Editing a nanobody against YabP

The target is the sporulation protein YabP, from Bacillaceae.

Target sequence: MDSTGGKTVEHDVTMRGRKVIEITGVKQVESFDSEEFLLETVMGFLSIRGQNLQMKNLDVDKGVVSIKGKVYDLVYVDEHGGDKAKGLFSKLFK

Starting nanobody, numbered sequentially along the chain: DVQLVESGGGLVQAGGSLGLSCAASGTIFGIKNMGWYRQAPGKQREMVATSMSSDNLVYADSAKGRFTISRDNAKNTVYLQMNSLKPEDTAVYYCNYLVRLPGGGKEHYWGQGTQVTVSS

A model of the two together, with the target as the first chain:
Amino acid sequence: MDSTGGKTVEHDVTMRGRKVIEITGVKQVESFDSEEFLLETVMGFLSIRGQNLQMKNLDVDKGVVSIKGKVYDLVYVDEHGGDKAKGLFSKLFK
Amino acid sequence: DVQLVESGGGLVQAGGSLGLSCAASGTIFGIKNMGWYRQAPGKQREMVATSMSSDNLVYADSAKGRFTISRDNAKNTVYLQMNSLKPEDTAVYYCNYLVRLPGGGKEHYWGQGTQVTVSS
């Protein structure tokens, strides 16, 4: 239901065959490589880890990112704000 | 430690072209990504193009069709060929390498930046 001045942005994650992930509602790609993507989304920061990850498509204006590769994890890390999530992400492993 | 040296920036008229290069030196255990970012006055730094491998090149929408990233792994050098330049391409361009560390981690290294100014 959109009622906030036409600025409704949906965040979806669609994974096909554990090989391709399409993510919507992406505000910024913070960092990425063949083993990890860190995305700022409208629903918080999302970490995607895997093997041989490739950015198949990036559409910043539409907020869509497509990733190809073998996915291991999808983890949301931000419940208290971006600064804490970025700090947690820079350490990656606890 | 890793040092990045950028070159190729300057002043160019709209419609013109510039080639940027960035060479990495120092102790390099492994390079995961080589890429280019830019920051215009009053704006946040944004990705322009990244080479995740020789066969996996990623471009921002603003760069597609006009910019070409390439890399020479033997020289640890990344290039950005910029064609059909527009005034909105005016920015400081930074190269960025994502480098593998011996302990299993990884780290982004940034160049000092090179100014690209596109006059109308």

All structures and binding effects described here are predicted by computation, and none has been measured in a laboratory.

The first design changes N to G at position 33, in the binder's CDR1. The parent, meaning the best design to date, is the starting nanobody, whose placement on the target is too uncertain to assign N33 any contacts. Predicted binding is weaker. The variant has no dependable placement either, so the structure offers no explanation.

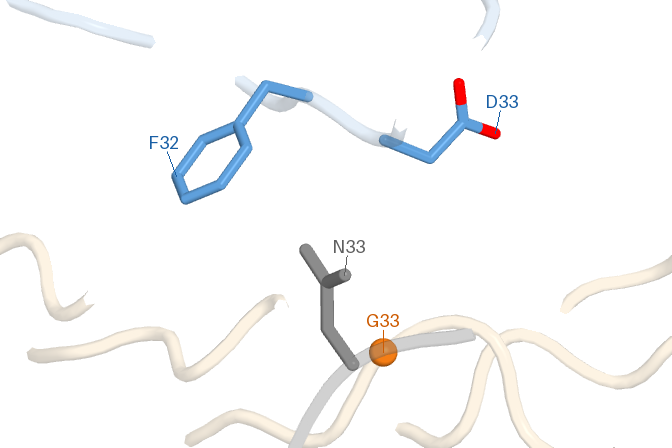
N to G at binder position 33 with target F32 and D33, showing the old side chain in gray, the new in orange and target residues in blue. These views use one predicted model apiece and draw its polar contacts as dashes; the discussion ignores those that don't recur across predictions.

In CDR2, V to R at position 58 exchanges a small hydrophobic residue, also without known partners, for a long, positively charged one. The calculation disfavors it, and the binding mode stays unresolved.

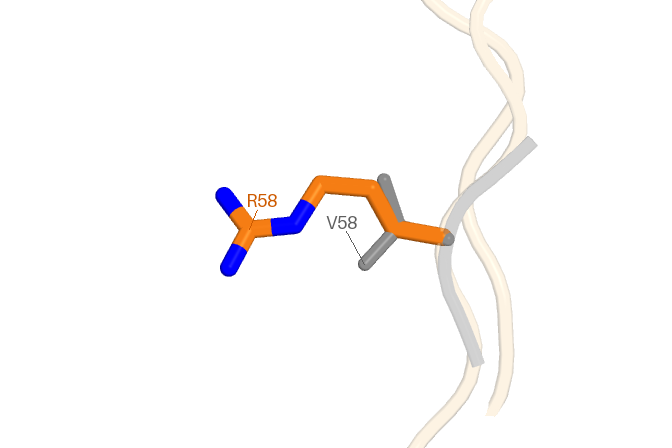
V to R at binder position 58, with the old binder overlaid on the new pose and no target residue near enough to draw.

The next design introduces aromatic rings through N to Y at position 33, N to F at position 56 and V to W at position 58. None of the old residues has a trustworthy contact. This is a poorer predicted binder. Its placement is still uncertain, and the loss cannot be assigned to any one edit.

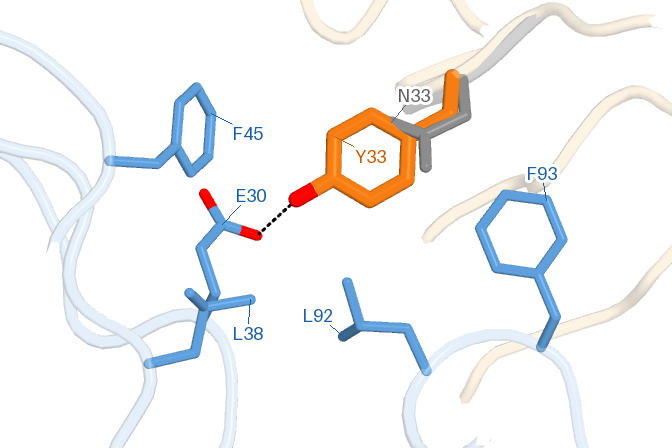
N to Y at binder position 33 with target E30, L38, F45, L92 and F93, the old binder overlaid on the new pose.

K to R at position 106 keeps a positive charge in CDR3, where the lysine's partners are undefined. The design is inferior by the score. Arginine's charged group is broader and flatter, but without a reliable complex there is no telling whether that matters.

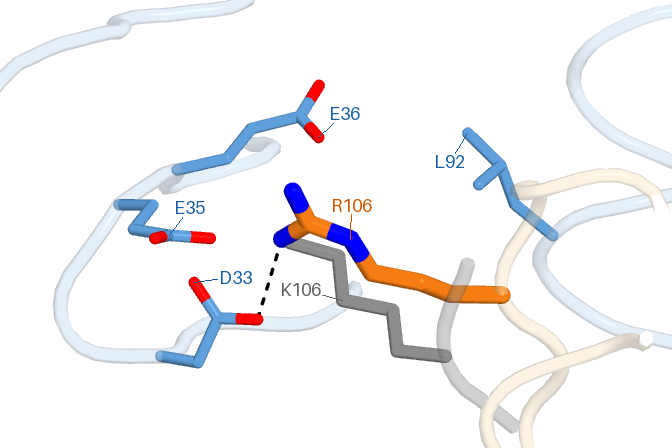
K to R at binder position 106 with target D33, E35, E36 and L92.

N to D at position 33 turns the neutral amide, still without an assigned partner, into an acid of similar size. The modelled interaction gets weaker. Again there is no settled structure to say why.

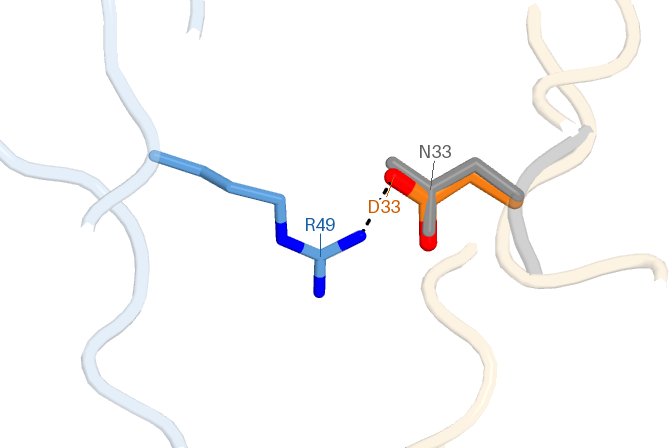
N to D at binder position 33 with target R49, the old binder overlaid on the new pose.

L to V at position 98 shortens a hydrophobic CDR3 residue whose contacts are likewise unknown. Predicted binding weakens, and the nanobody's placement remains in doubt.

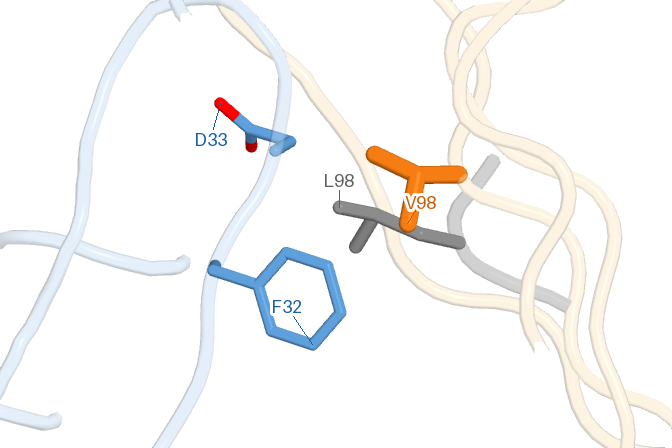
L to V at binder position 98 with target F32 and D33.

T to S at position 50 removes a methyl group from a CDR2 residue with no established contact, keeping its hydroxyl. Predicted binding is much stronger, and this design becomes the parent. The nanobody now has a credible placement, with S50 against the ring of target F32, which lies in a strand. A plausible reading is that threonine's methyl crowds this ring, while serine leaves room and still touches it.

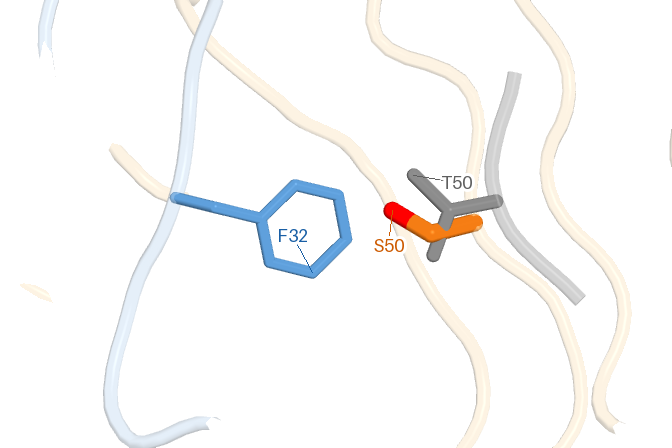
T to S at binder position 50 with target F32.

On this parent comes N to F at position 33, where the asparagine hydrogen-bonds to the backbone of target F32. The calculation strongly disfavors the edit. The complex becomes uncertain again. A phenyl ring cannot make that hydrogen bond, and its bulk may also be hard to accommodate.

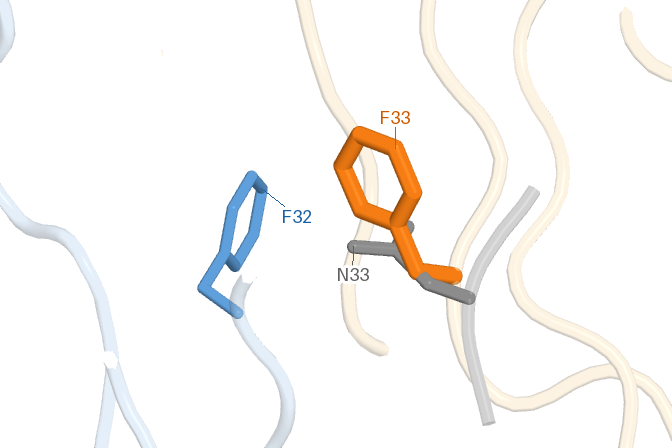
N to F at binder position 33 with target F32.

V to Y at position 58 enlarges a residue that rests against target M55. The result is a better predicted binder and the new parent. The tyrosine touches both M55 and N57 of the target, and the nanobody shifts, bringing its L98 against target S31 while its H108 loses a hydrogen bond to that serine. The ring probably helps by covering more of the target's strand than valine can.

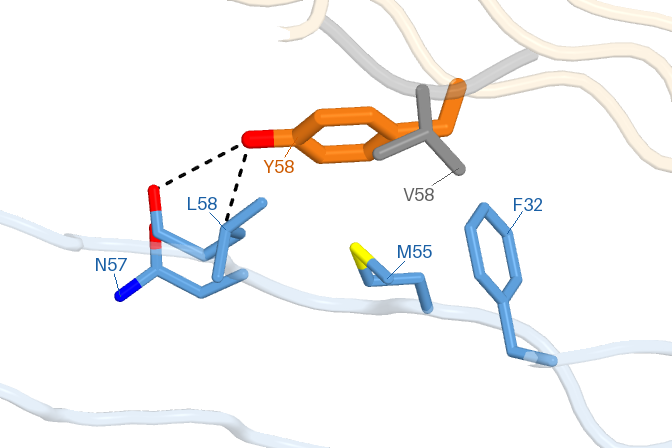
V to Y at binder position 58 with target F32, M55, N57 and L58.

Y to Q at position 58 replaces that ring, which lies against target M55 and N57, with a flexible amide. The modelled interaction gets much weaker, and the placement can no longer be trusted. Together with the earlier arginine result, this suggests that length and polarity are no substitute for hydrophobic surface here.

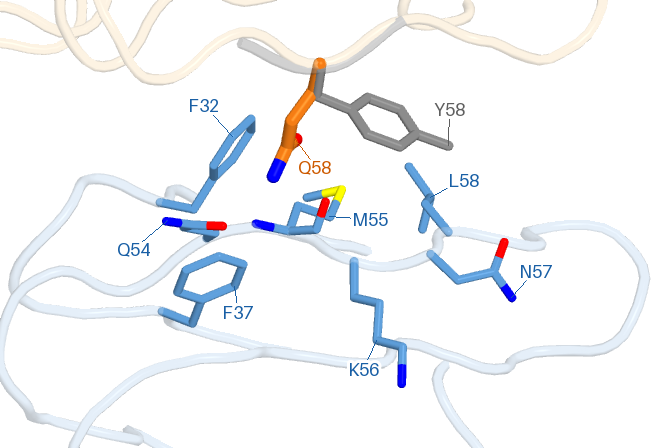
Y to Q at binder position 58 with target F32, F37 and Q54 through L58, the variant overlaid on the parent's pose.

N to F at position 33 is tried again, now alongside S50 and Y58, with the parent's asparagine still bonded to the backbone of target F32. The design is far inferior by the score. It too lacks a reliable placement. Glycine, aspartate and phenylalanine have each fallen short here, which points to a need for a compact amide that can donate a hydrogen bond.

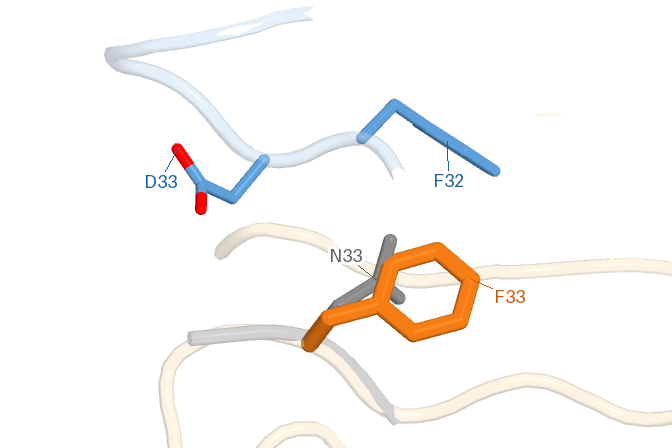
N to F at binder position 33 with target F32 and D33, the variant overlaid on the parent's pose.

The next design combines G to E at position 30 in CDR1 with G to S at position 103 and G to A at position 105 in CDR3. None of these glycines touches the target consistently. The calculation favors the combination, and all three edits carry forward into the parent.

The new residues make no lasting contact either. Instead, the binder's framework gains contacts with a target loop, Y37 meeting target L88 and R45 meeting target F89. Replacing glycines may restrict the binder's loops in a helpful way, but the contacts do not establish this, and no single edit can take the credit.

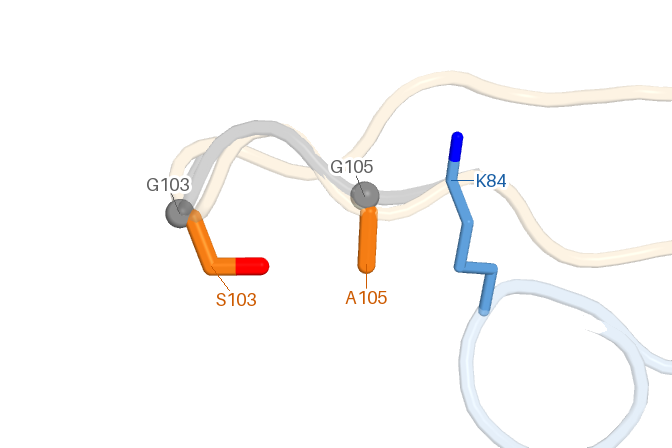
G to S at binder position 103 and G to A at 105 with target K84, the old binder overlaid on the new pose.

Y to V at position 58 restores the starting residue. In the current parent, the tyrosine touches target M55 and L58 and hydrogen-bonds to the backbone of that leucine. Predicted binding is weaker. Valine contacts target F32 and M55 but cannot supply the bond. As the nanobody moves, its H108 regains the bond to target S31, while its Y37, R45 and M47 lose target L88, F89 and F32, respectively. Tyrosine's reach and hydroxyl seem to help hold the wider interface in position.

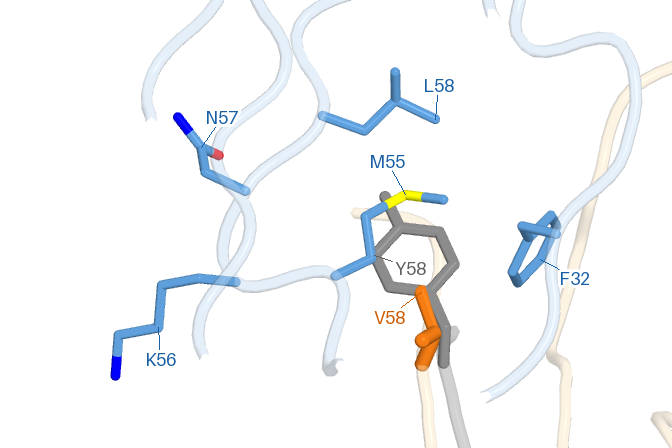
Y to V at binder position 58 with target F32, M55, K56, N57 and L58.

Another design joins Y to V at position 58 with two CDR3 edits, P to R at position 102 and H to Y at position 108. Y58 has the contacts just described, and P102 has no regular partner. H108 hydrogen-bonds to the backbone of target E30 and K86 and touches target S31 and L88. This is a much poorer predicted binder.

V58 keeps only target M55, and R102 finds no lasting partner. Y108 touches target S31, S90, K91 and L92 and forms hydrogen bonds with target F32 and S90, but the shifted binder loses contacts through Y37, R45 and L98. The drop exceeds that for valine alone, so the CDR3 edits probably add a cost, though their shares cannot be separated.

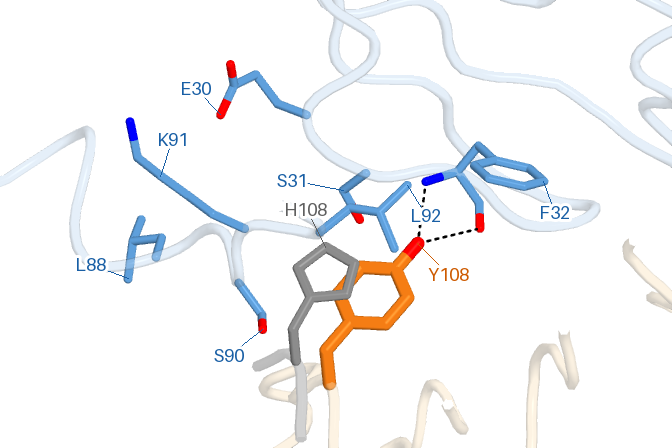
H to Y at binder position 108 with target E30, S31, F32, L88, S90, K91 and L92.

K to Q at position 106 neutralizes a lysine that forms salt bridges with target D33 and E36. Predicted binding becomes much weaker. Glutamine only grazes those acids and target S31 and K91. The binder moves, its N33 settling against target F32 while its Y37, R45 and M52 lose contacts. The missing charge is the likely cause, although arginine's result on the starting design hints that lysine's shape matters too.

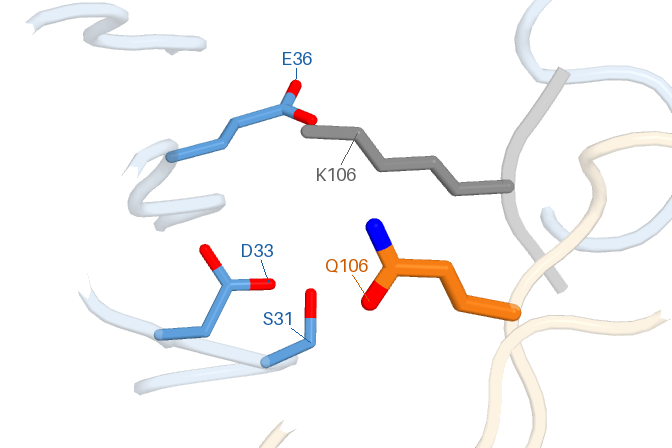
K to Q at binder position 106 with target S31, D33 and E36.

N to G at position 56 removes a CDR2 side chain that hydrogen-bonds to the backbone of target L53 and lies against target Q54. By the score, the design is far inferior. Glycine hardly reaches Q54, and the binder slides, its M52 trading target S34 for Q54 and its N33 leaning on target F32. Its Y37 and R45 let go of the target loop. The asparagine probably anchors this edge of the interface.

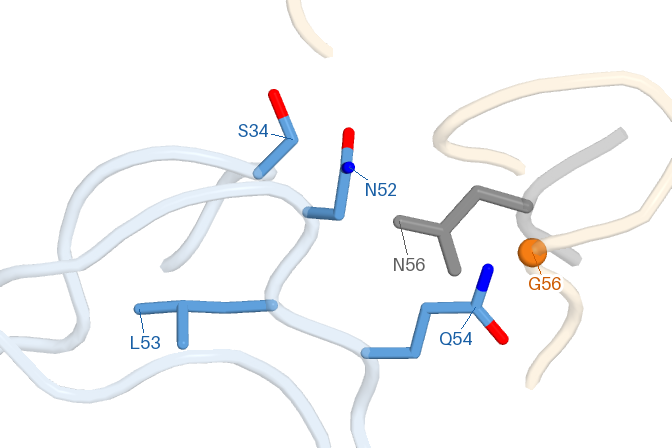
N to G at binder position 56 with target S34, N52, L53 and Q54.

S to G at position 50 removes the side chain that sits against target F32. The modelled interaction gets much weaker. Glycine keeps no consistent contact, and the displaced binder loses both the Y58 hydrogen bond and the Y37 and R45 contacts. The fit appears tight, with threonine too bulky and glycine too small or too flexible.

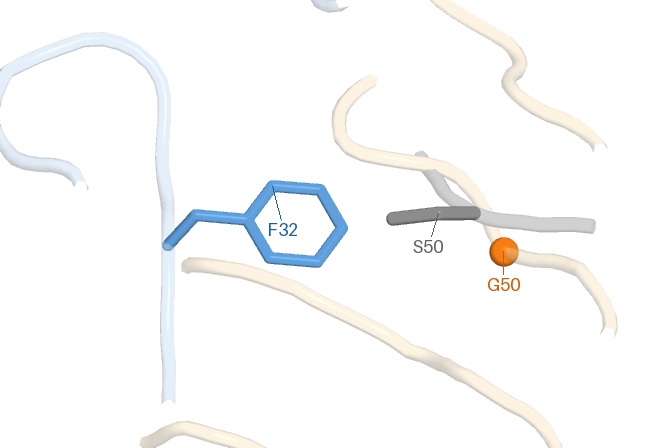
S to G at binder position 50 with target F32.

The best design overall carries G to E at position 30, T to S at 50, V to Y at 58, G to S at 103 and G to A at 105. It is a far better predicted binder than the start, with a confidently modelled interface.

Final sequence: DVQLVESGGGLVQAGGSLGLSCAASGTIFEIKNMGWYRQAPGKQREMVASSMSSDNLYYADSAKGRFTISRDNAKNTVYLQMNSLKPEDTAVYYCNYLVRLPSGAKEHYWGQGTQVTVSS

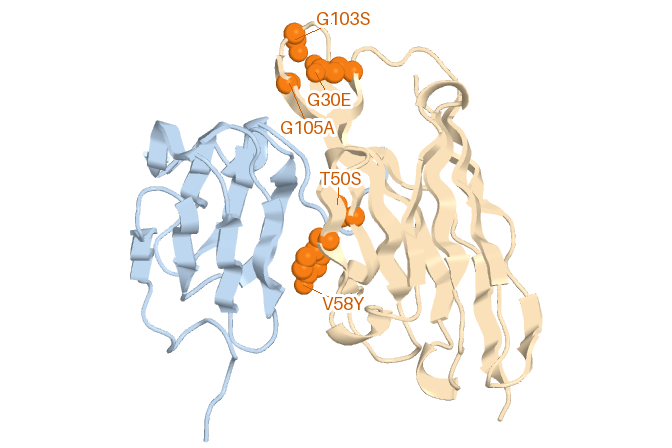
The whole final complex, with the target in pale blue, the binder in pale orange and side chains that differ from the start as orange spheres.

For this target, the predictions favor a close fit around its F32: a small serine at binder position 50, hydrophobic M47 and M52 beside it, and an asparagine at 33 bonding to the target backbone. Along target L53 to L58, they favor asparagine at binder position 56 and tyrosine at 58, each pairing surface contact with a bond to the backbone. The acidic patch suits lysines, with binder K106 meeting target D33 and E36, and the untested binder K32 meeting target E35. Binder L98 and H108 lie against target S31, while framework Y37, R45 and W110, also never edited, cover target L88 and F89.

The calculations argue against replacing the binder's N33, stripping its side chains at 50 or 56, putting a long polar residue at 58, or removing the charge at 106. They favor the glycine replacements at 30, 103 and 105 as a set, with their individual value unknown.